# Designing a nanobody against an archaeal nascent polypeptide-associated complex protein

A lone aromatic residue, a strand phenylalanine, stands out among the isoleucines, methionines and glutamines of this site on the nascent polypeptide-associated complex protein of Candidatus Marsarchaeota. All structures and binding effects here are model predictions, and experiments might disagree.

Target sequence, possibly a single domain: MGIKIRESDLKKIMRQIGISSQETIEAEEVVIIGKQKKIHIKEPNVFKIVMQGQTLYQIIGGVEIEENTMIVNVNQDDVNFIASQAGVSEEIAKKVLMEEKGDVAKALIRLKGKSV

Starting nanobody (VHH): QVQLQESGGGLVQAGGSLRLSCAASGSTSSIFAMGWYRQAPGKEREFVATILRVGITNYADSVKGRFTISRDNAKNTVYLQMNSLKPEDTAVYYCAVLLVSYGGEPEFYMYWGQGTQVTVSS

Numbering is sequential along each chain, with no antibody scheme. Residues belong to the binder unless labelled as the target's.

Initially, CDR3 runs along the target's N-terminus, where Phe108 and Met110 pair backbones with target Ile5 and Ile3. CDR1's Phe32 meets target Ile19 and Ile49, CDR2 covers target Ile17 and Met51, and the framework touches target Gln16. Each mutant is built on and compared with the reference, the best design so far.

## Mutant 1

With threonine in place of Ala33 and asparagine in place of Thr50, the predicted interaction is preserved. Position 33 still grazes target Ile17 and position 50 still rests against it, while Phe32 gains contact with target Gln58. The starting design remains the reference.

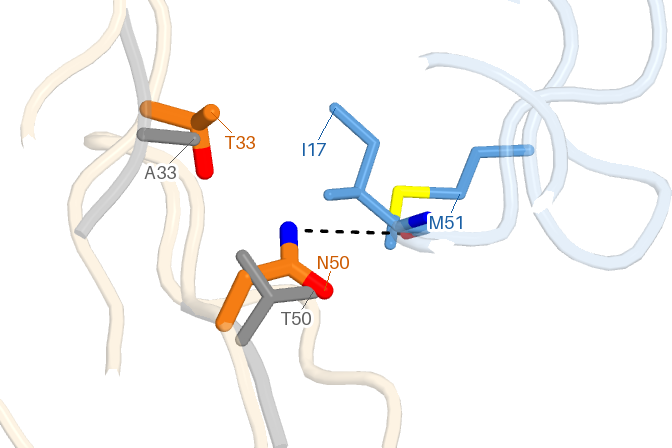
Asparagine in place of Thr50 and threonine in place of Ala33, with old side chains gray, new ones orange, and target Ile17 and Met51 blue. Here and below, any dashes link polar atoms that lie close in one sampled model; the text goes by what most predictions agree on, which may be fewer bonds.

## Mutant 2

Leucine in place of Thr50 and phenylalanine in place of Met110 leave the predicted advantage with the reference. There, Thr50 touches target Ile17, and Met110 lies against target Ile5 and Ile13. The bulkier replacements may fit poorly, but the mutant cannot be placed reliably enough to tell.

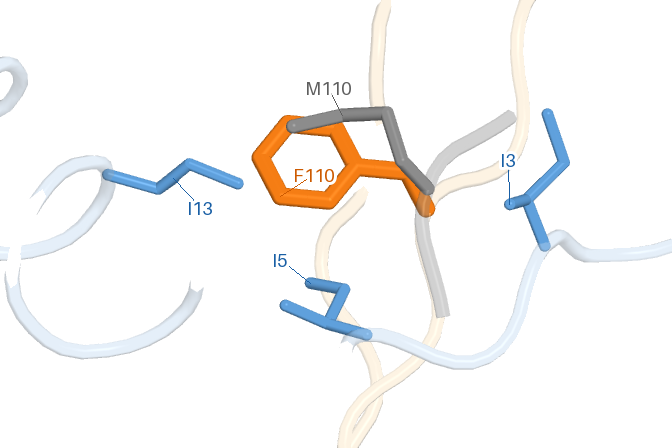
Phenylalanine in place of Met110, near target Ile3, Ile5 and Ile13.

## Mutant 3

With isoleucine in place of Glu107 and asparagine in place of Tyr111, modelled binding is probably indistinguishable from the reference, which stays. Ile107 touches target Lys4 without the former salt bridge. Asn111 trades packing against target Met1 and Gly2 for a hydrogen bond to that glycine's backbone. Neither original side chain appears essential.

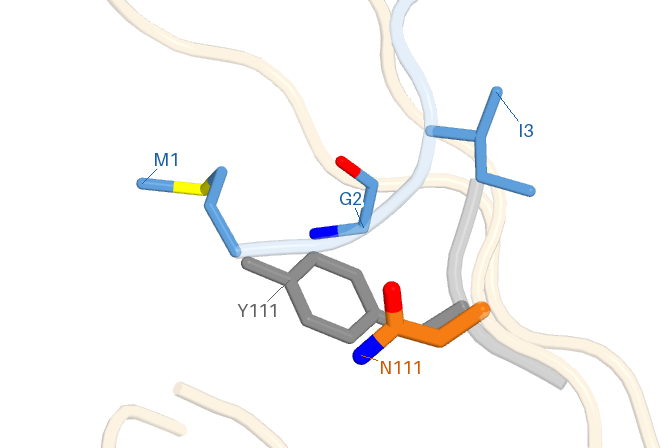
Asparagine in place of Tyr111, near target Met1, Gly2 and Ile3.

## Mutant 4

Threonine in place of Leu52 and arginine in place of Leu98 are expected to lower affinity sharply, and are dropped. Leu52 normally contacts target Met51, while Leu98 skims target Ile5, Met14 and Ile17. No dependable pose emerges, though a charge beside those nonpolar residues could be costly.

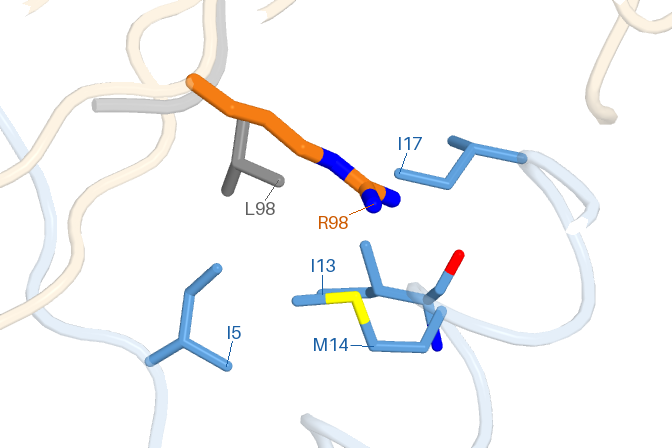
Arginine in place of Leu98, overlaid on the reference pose near target Ile5, Ile13, Met14 and Ile17.

## Mutant 5

Leucine in place of Phe32 and threonine in place of Glu107 do not appreciably alter predicted binding, so the reference stands. Leu32 keeps target Ile49 but loses target Ile19, and Thr107 touches target Lys4 without a salt bridge. That charge pair again seems dispensable.

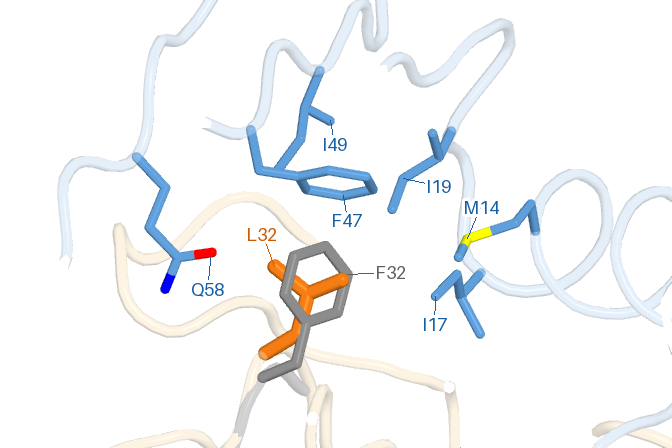
Leucine in place of Phe32, near target Ile19, Phe47 and Ile49.

## Mutant 6

Arginine in place of both Phe32 and Tyr102 should make binding weaker, and neither is kept. Phe32 contacts nonpolar side chains in the reference, while Tyr102 touches target Asn45 and Ile60 and hydrogen-bonds to target Gln58. Lost aromatic packing may matter, but the mutant's binding geometry is uncertain.

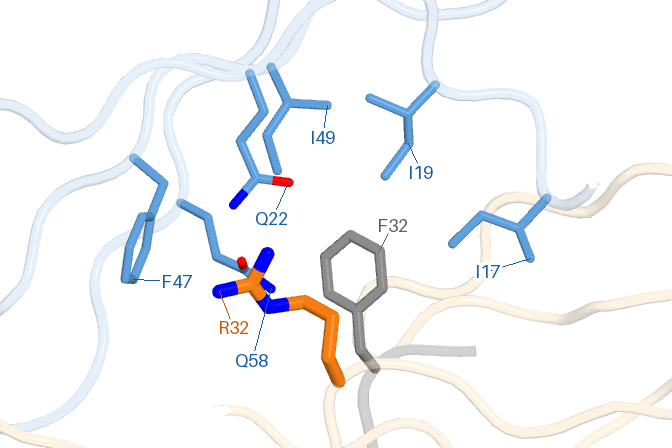
Arginine in place of Phe32, near target Ile19, Gln22, Ile49 and Gln58.

## Mutant 7

With tyrosine in place of Ser30 and serine in place of Thr57, the predicted interaction is strengthened, making this the reference. Ser30 has no lasting contact, whereas the tyrosine reaches target Ile60 and Gly61. Phe32 leaves target Ile49 for target Ile60 and Gln58, gaining a backbone hydrogen bond to the latter. Position 57 keeps its backbone bond to target Gln52, so the new contacts centre on CDR1, although neither mutation is isolated.

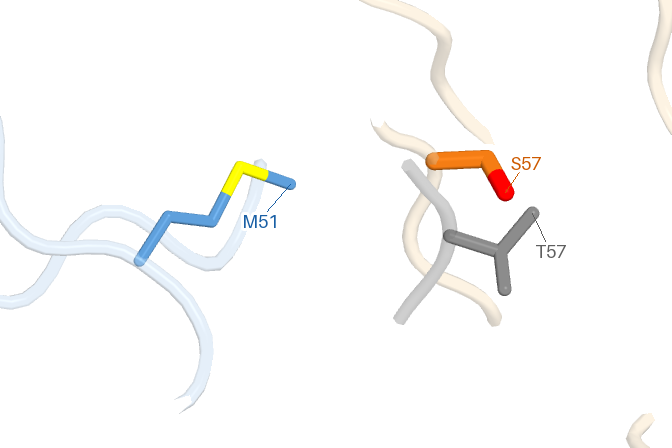
Serine in place of Thr57, near target Met51.

## Mutant 8

Proline in place of Ile56 and tyrosine in place of Ser57 give a computed tie, leaving the reference unchanged. Pro56 retains contact with target Met51 and Leu56. Position 57 still bonds to target Gln52 through its backbone, which may explain its tolerance of different side chains.

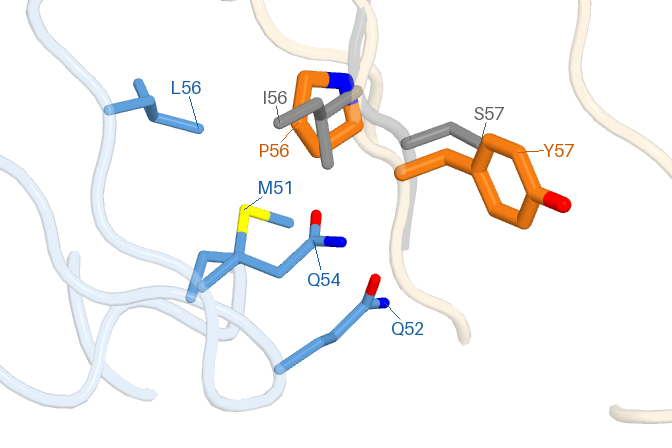
Proline in place of Ile56 and tyrosine in place of Ser57, near target Met51, Gln52 and Leu56.

## Mutant 9

With serine in place of Tyr30 and proline in place of Val100, modelled binding is probably looser, and the reference stays. Ser30 only brushes target Ile60, and Pro100 loses that residue while keeping target Phe47. Phe32 also loses target Ile60 and its backbone bond to target Gln58. Uncovering the isoleucine plausibly contributes.

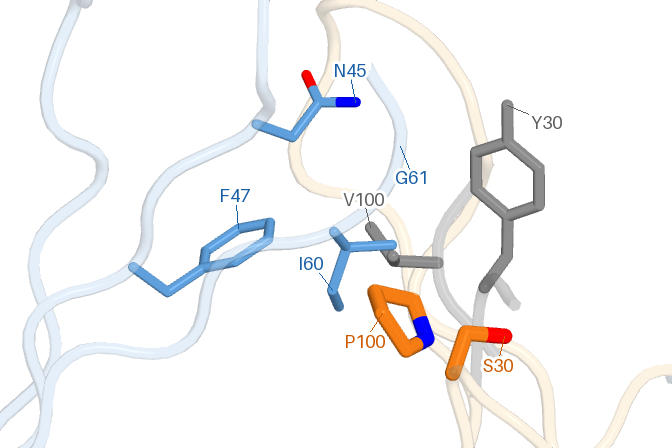
Proline in place of Val100 and serine in place of Tyr30, near target Phe47, Ile60 and Gly61.

## Mutant 10

Valine in place of Ser29 and arginine in place of Leu98 are expected to lower affinity greatly, and are discarded. Both original residues make only glancing contacts, and the mutant has no trustworthy pose. Arg98 also appears in mutant 4, suggesting, without isolating it, that charge is unwelcome beside the target's hydrophobic helix face.

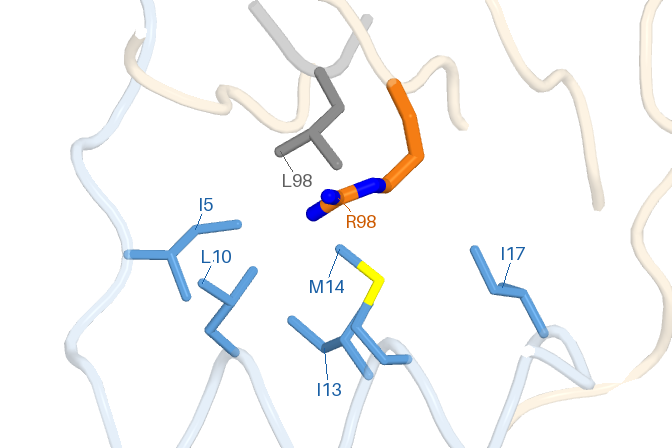
Arginine in place of Leu98, near target Ile5, Ile13, Met14 and Ile17.

## Mutant 11

Tyrosine in place of Phe32 and methionine in place of Ile56 boost predicted binding, and both enter the reference. The ring stays against target Met14, Ile19, Phe47 and Ile60, while its new hydroxyl hydrogen-bonds to target Gln22. The longer Met56 keeps target Met51 and Leu56 and adds target Gln52. Either addition could help.

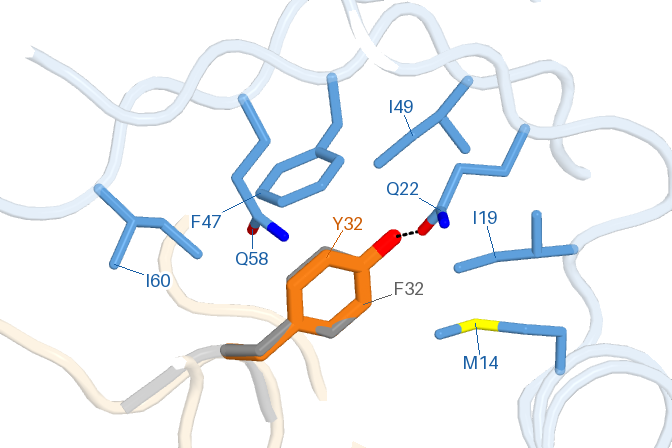
Tyrosine in place of Phe32, near target Met14, Ile19, Gln22 and Phe47.

## Mutant 12

Phenylalanine in place of Tyr32 and tryptophan in place of Phe108 should make binding weaker, so neither is retained. Position 32 loses its hydrogen bonds to target Gln22 and Gln58. Trp108 keeps the contacts with target Ile5, Leu10, Met14 and Phe47. The missing hydroxyl is a plausible cause, though tryptophan's bulk may also count.

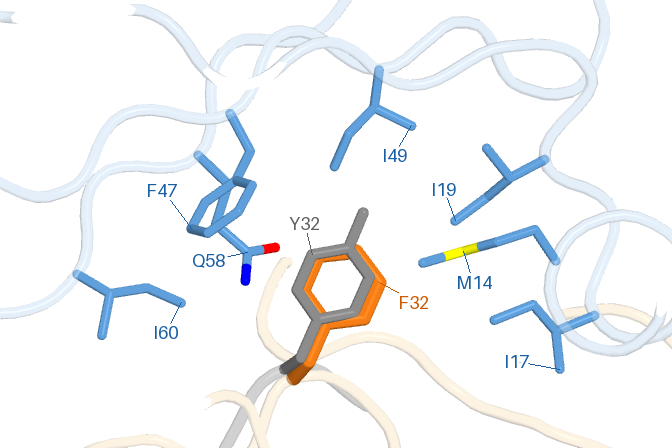
Phenylalanine in place of Tyr32, near target Met14, Ile19, Ile49 and Gln58.

## Mutant 13

With threonine in place of Asn58 and methionine in place of Phe108, the predicted interaction is greatly weakened, and the reference holds. Position 58's hydrogen bond moves from the backbone of target Gln16 to that of target Ile17. Met108 keeps backbone pairing with target Ile5 but loses packing there, and Pro106 leaves target Thr24 and Phe47. A flexible chain may fill this hydrophobic patch less well than a ring.

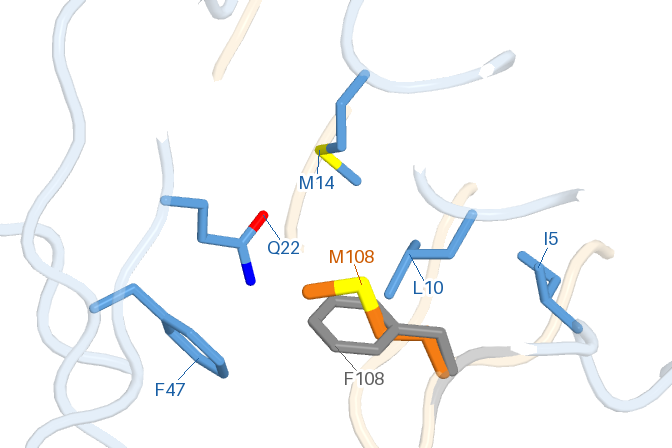
Methionine in place of Phe108, near target Ile5, Leu10, Met14 and Phe47.

## Mutant 14

Alanine in place of Gly103 and leucine in place of Pro106 leave the reference with a large predicted advantage. Position 103 makes no stable contact either way. Leu106 keeps target Phe47 but exchanges target Thr24 for Asn45, and Tyr32 loses its bond to target Gln22. Glycine permits unusual turns and proline stiffens them, so CDR3's shape may be disturbed.

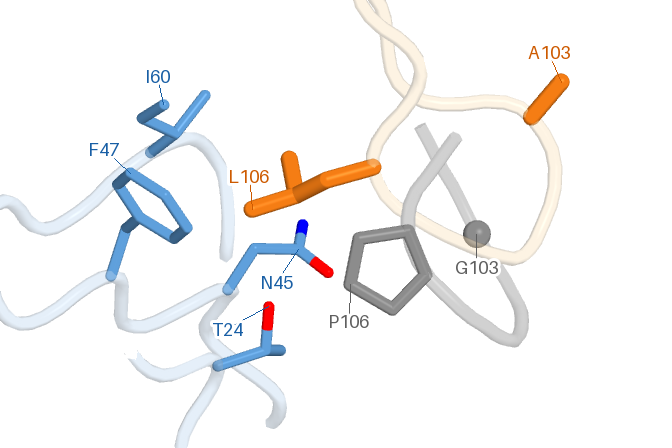
Leucine in place of Pro106 and alanine in place of Gly103, near target Thr24, Asn45 and Phe47.

## Mutant 15

With isoleucine in place of both Leu52 and Leu98, computed binding probably matches the reference, which stays. Ile52 still meets target Met51, and Ile98 turns a light touch on target Ile5 into packing. Preserving size and nonpolar character seems sufficient here.

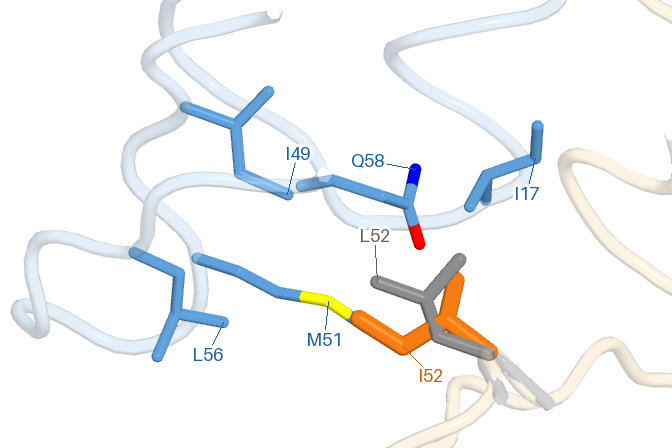
Isoleucine in place of Leu52, near target Ile17, Ile49 and Met51.

## Mutant 16

Proline in place of Arg53 and arginine in place of Tyr102 are expected to raise affinity, and this becomes the reference. Position 53 only grazes target Gln58 before and after. Tyr102 by now has no persistent target contact, nor does its replacement. The contacts do not explain the gain.

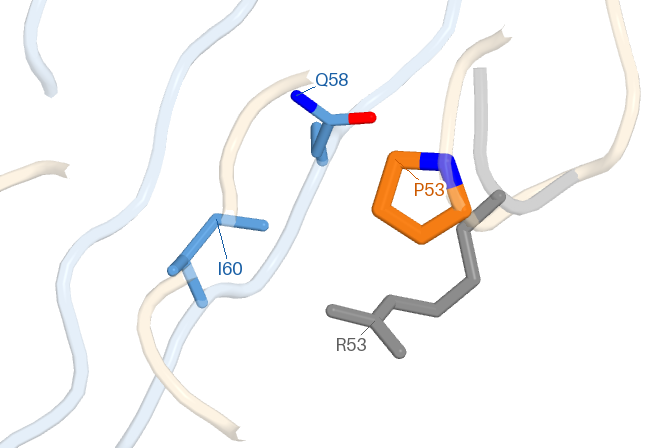
Proline in place of Arg53, near target Gln58 and Ile60.

## Mutant 17

Arginine in place of Tyr32 and aspartate in place of Leu52 sharply reduce predicted binding, and are dropped. Arg32 hydrogen-bonds to target Gln22 and Gln58 but loses target Met14 and Phe47. Asp52 keeps target Met51 and loses target Ile17. Hydrogen bonds apparently cannot offset lost packing and charges on a nonpolar surface.

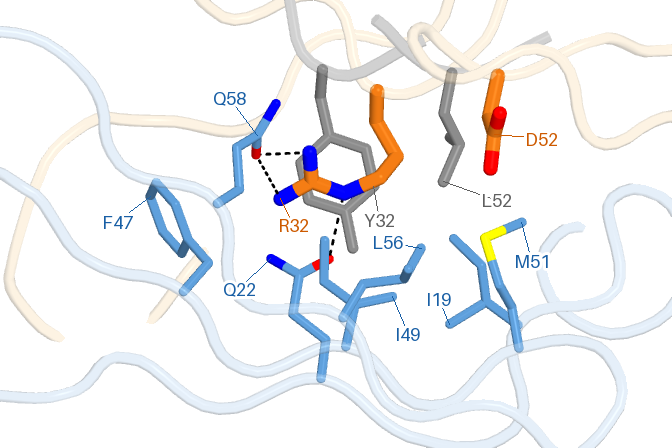
Arginine in place of Tyr32 and aspartate in place of Leu52, near target Gln22, Phe47, Met51 and Gln58.

## Mutant 18

Tryptophan in place of Tyr32 and valine in place of Tyr111 should make binding much weaker, so the reference stands. Trp32 retains most of the ring's packing but loses the bond to target Gln22. Val111 gives up target Met1 and scarcely reaches target Gly2. Ser29's backbone pairing with target Gly61 also disappears, hinting that CDR1 is displaced.

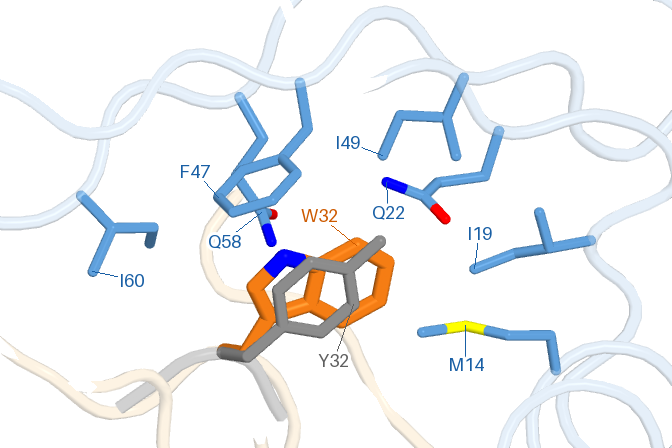
Tryptophan in place of Tyr32, near target Met14, Ile19, Gln22 and Phe47.

## Mutant 19

With aspartate in place of Met56 and isoleucine in place of Asn58, the predicted interaction is greatly weakened, and neither is kept. Asp56 loses target Leu56 and only skims target Met51 and Gln52. Ile58 packs but cannot hydrogen-bond to target Gln16's backbone. Charge at a nonpolar contact and the missing amide may both contribute.

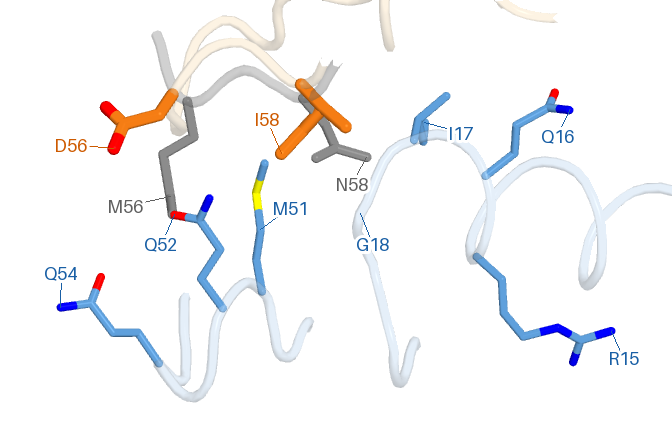
Isoleucine in place of Asn58 and aspartate in place of Met56, near target Gln16, Ile17, Met51 and Gln52.

## The final design

The overall best is mutant 16, predicted to bind far better than the start, with a confidently modelled interface. It carries Tyr30, Tyr32, Pro53, Met56, Ser57 and Arg102.

Final sequence: QVQLQESGGGLVQAGGSLRLSCAASGSTSYIYAMGWYRQAPGKEREFVATILPVGMSNYADSVKGRFTISRDNAKNTVYLQMNSLKPEDTAVYYCAVLLVSRGGEPEFYMYWGQGTQVTVSS

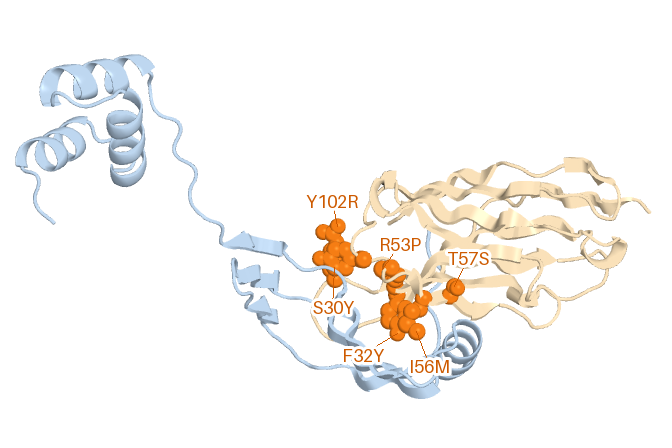
The final complex, with target pale blue, binder pale orange and side chains that differ from the start as orange spheres.

## What this target wants

The predictions favor broad nonpolar packing with well-placed hydrogen bonds. Because the mutations come in pairs, preferences at single positions are inferences.

In CDR1, they favor Tyr30 near target Gly61, and Tyr32, whose ring meets target Met14, Ile19 and Phe47 while its hydroxyl reaches target Gln22. In CDR2, they favor leucine or isoleucine at 52 and a nonpolar residue such as methionine at 56, both against target Met51, with Asn58 bonding to the target's backbone.

In CDR3, they favor Phe108 and Met110 along the target's N-terminus, an aliphatic residue at 98, Val100, and the loop-shaping Gly103 and Pro106. Pro53 and Arg102 are favored together for unclear reasons. Positions 57 and 107 tolerate variety.

The predictions argue against charges at 32, 52, 56 or 98, against replacing Tyr32 even with another aromatic, and against giving up packing on target Ile5, Phe47 or Ile60.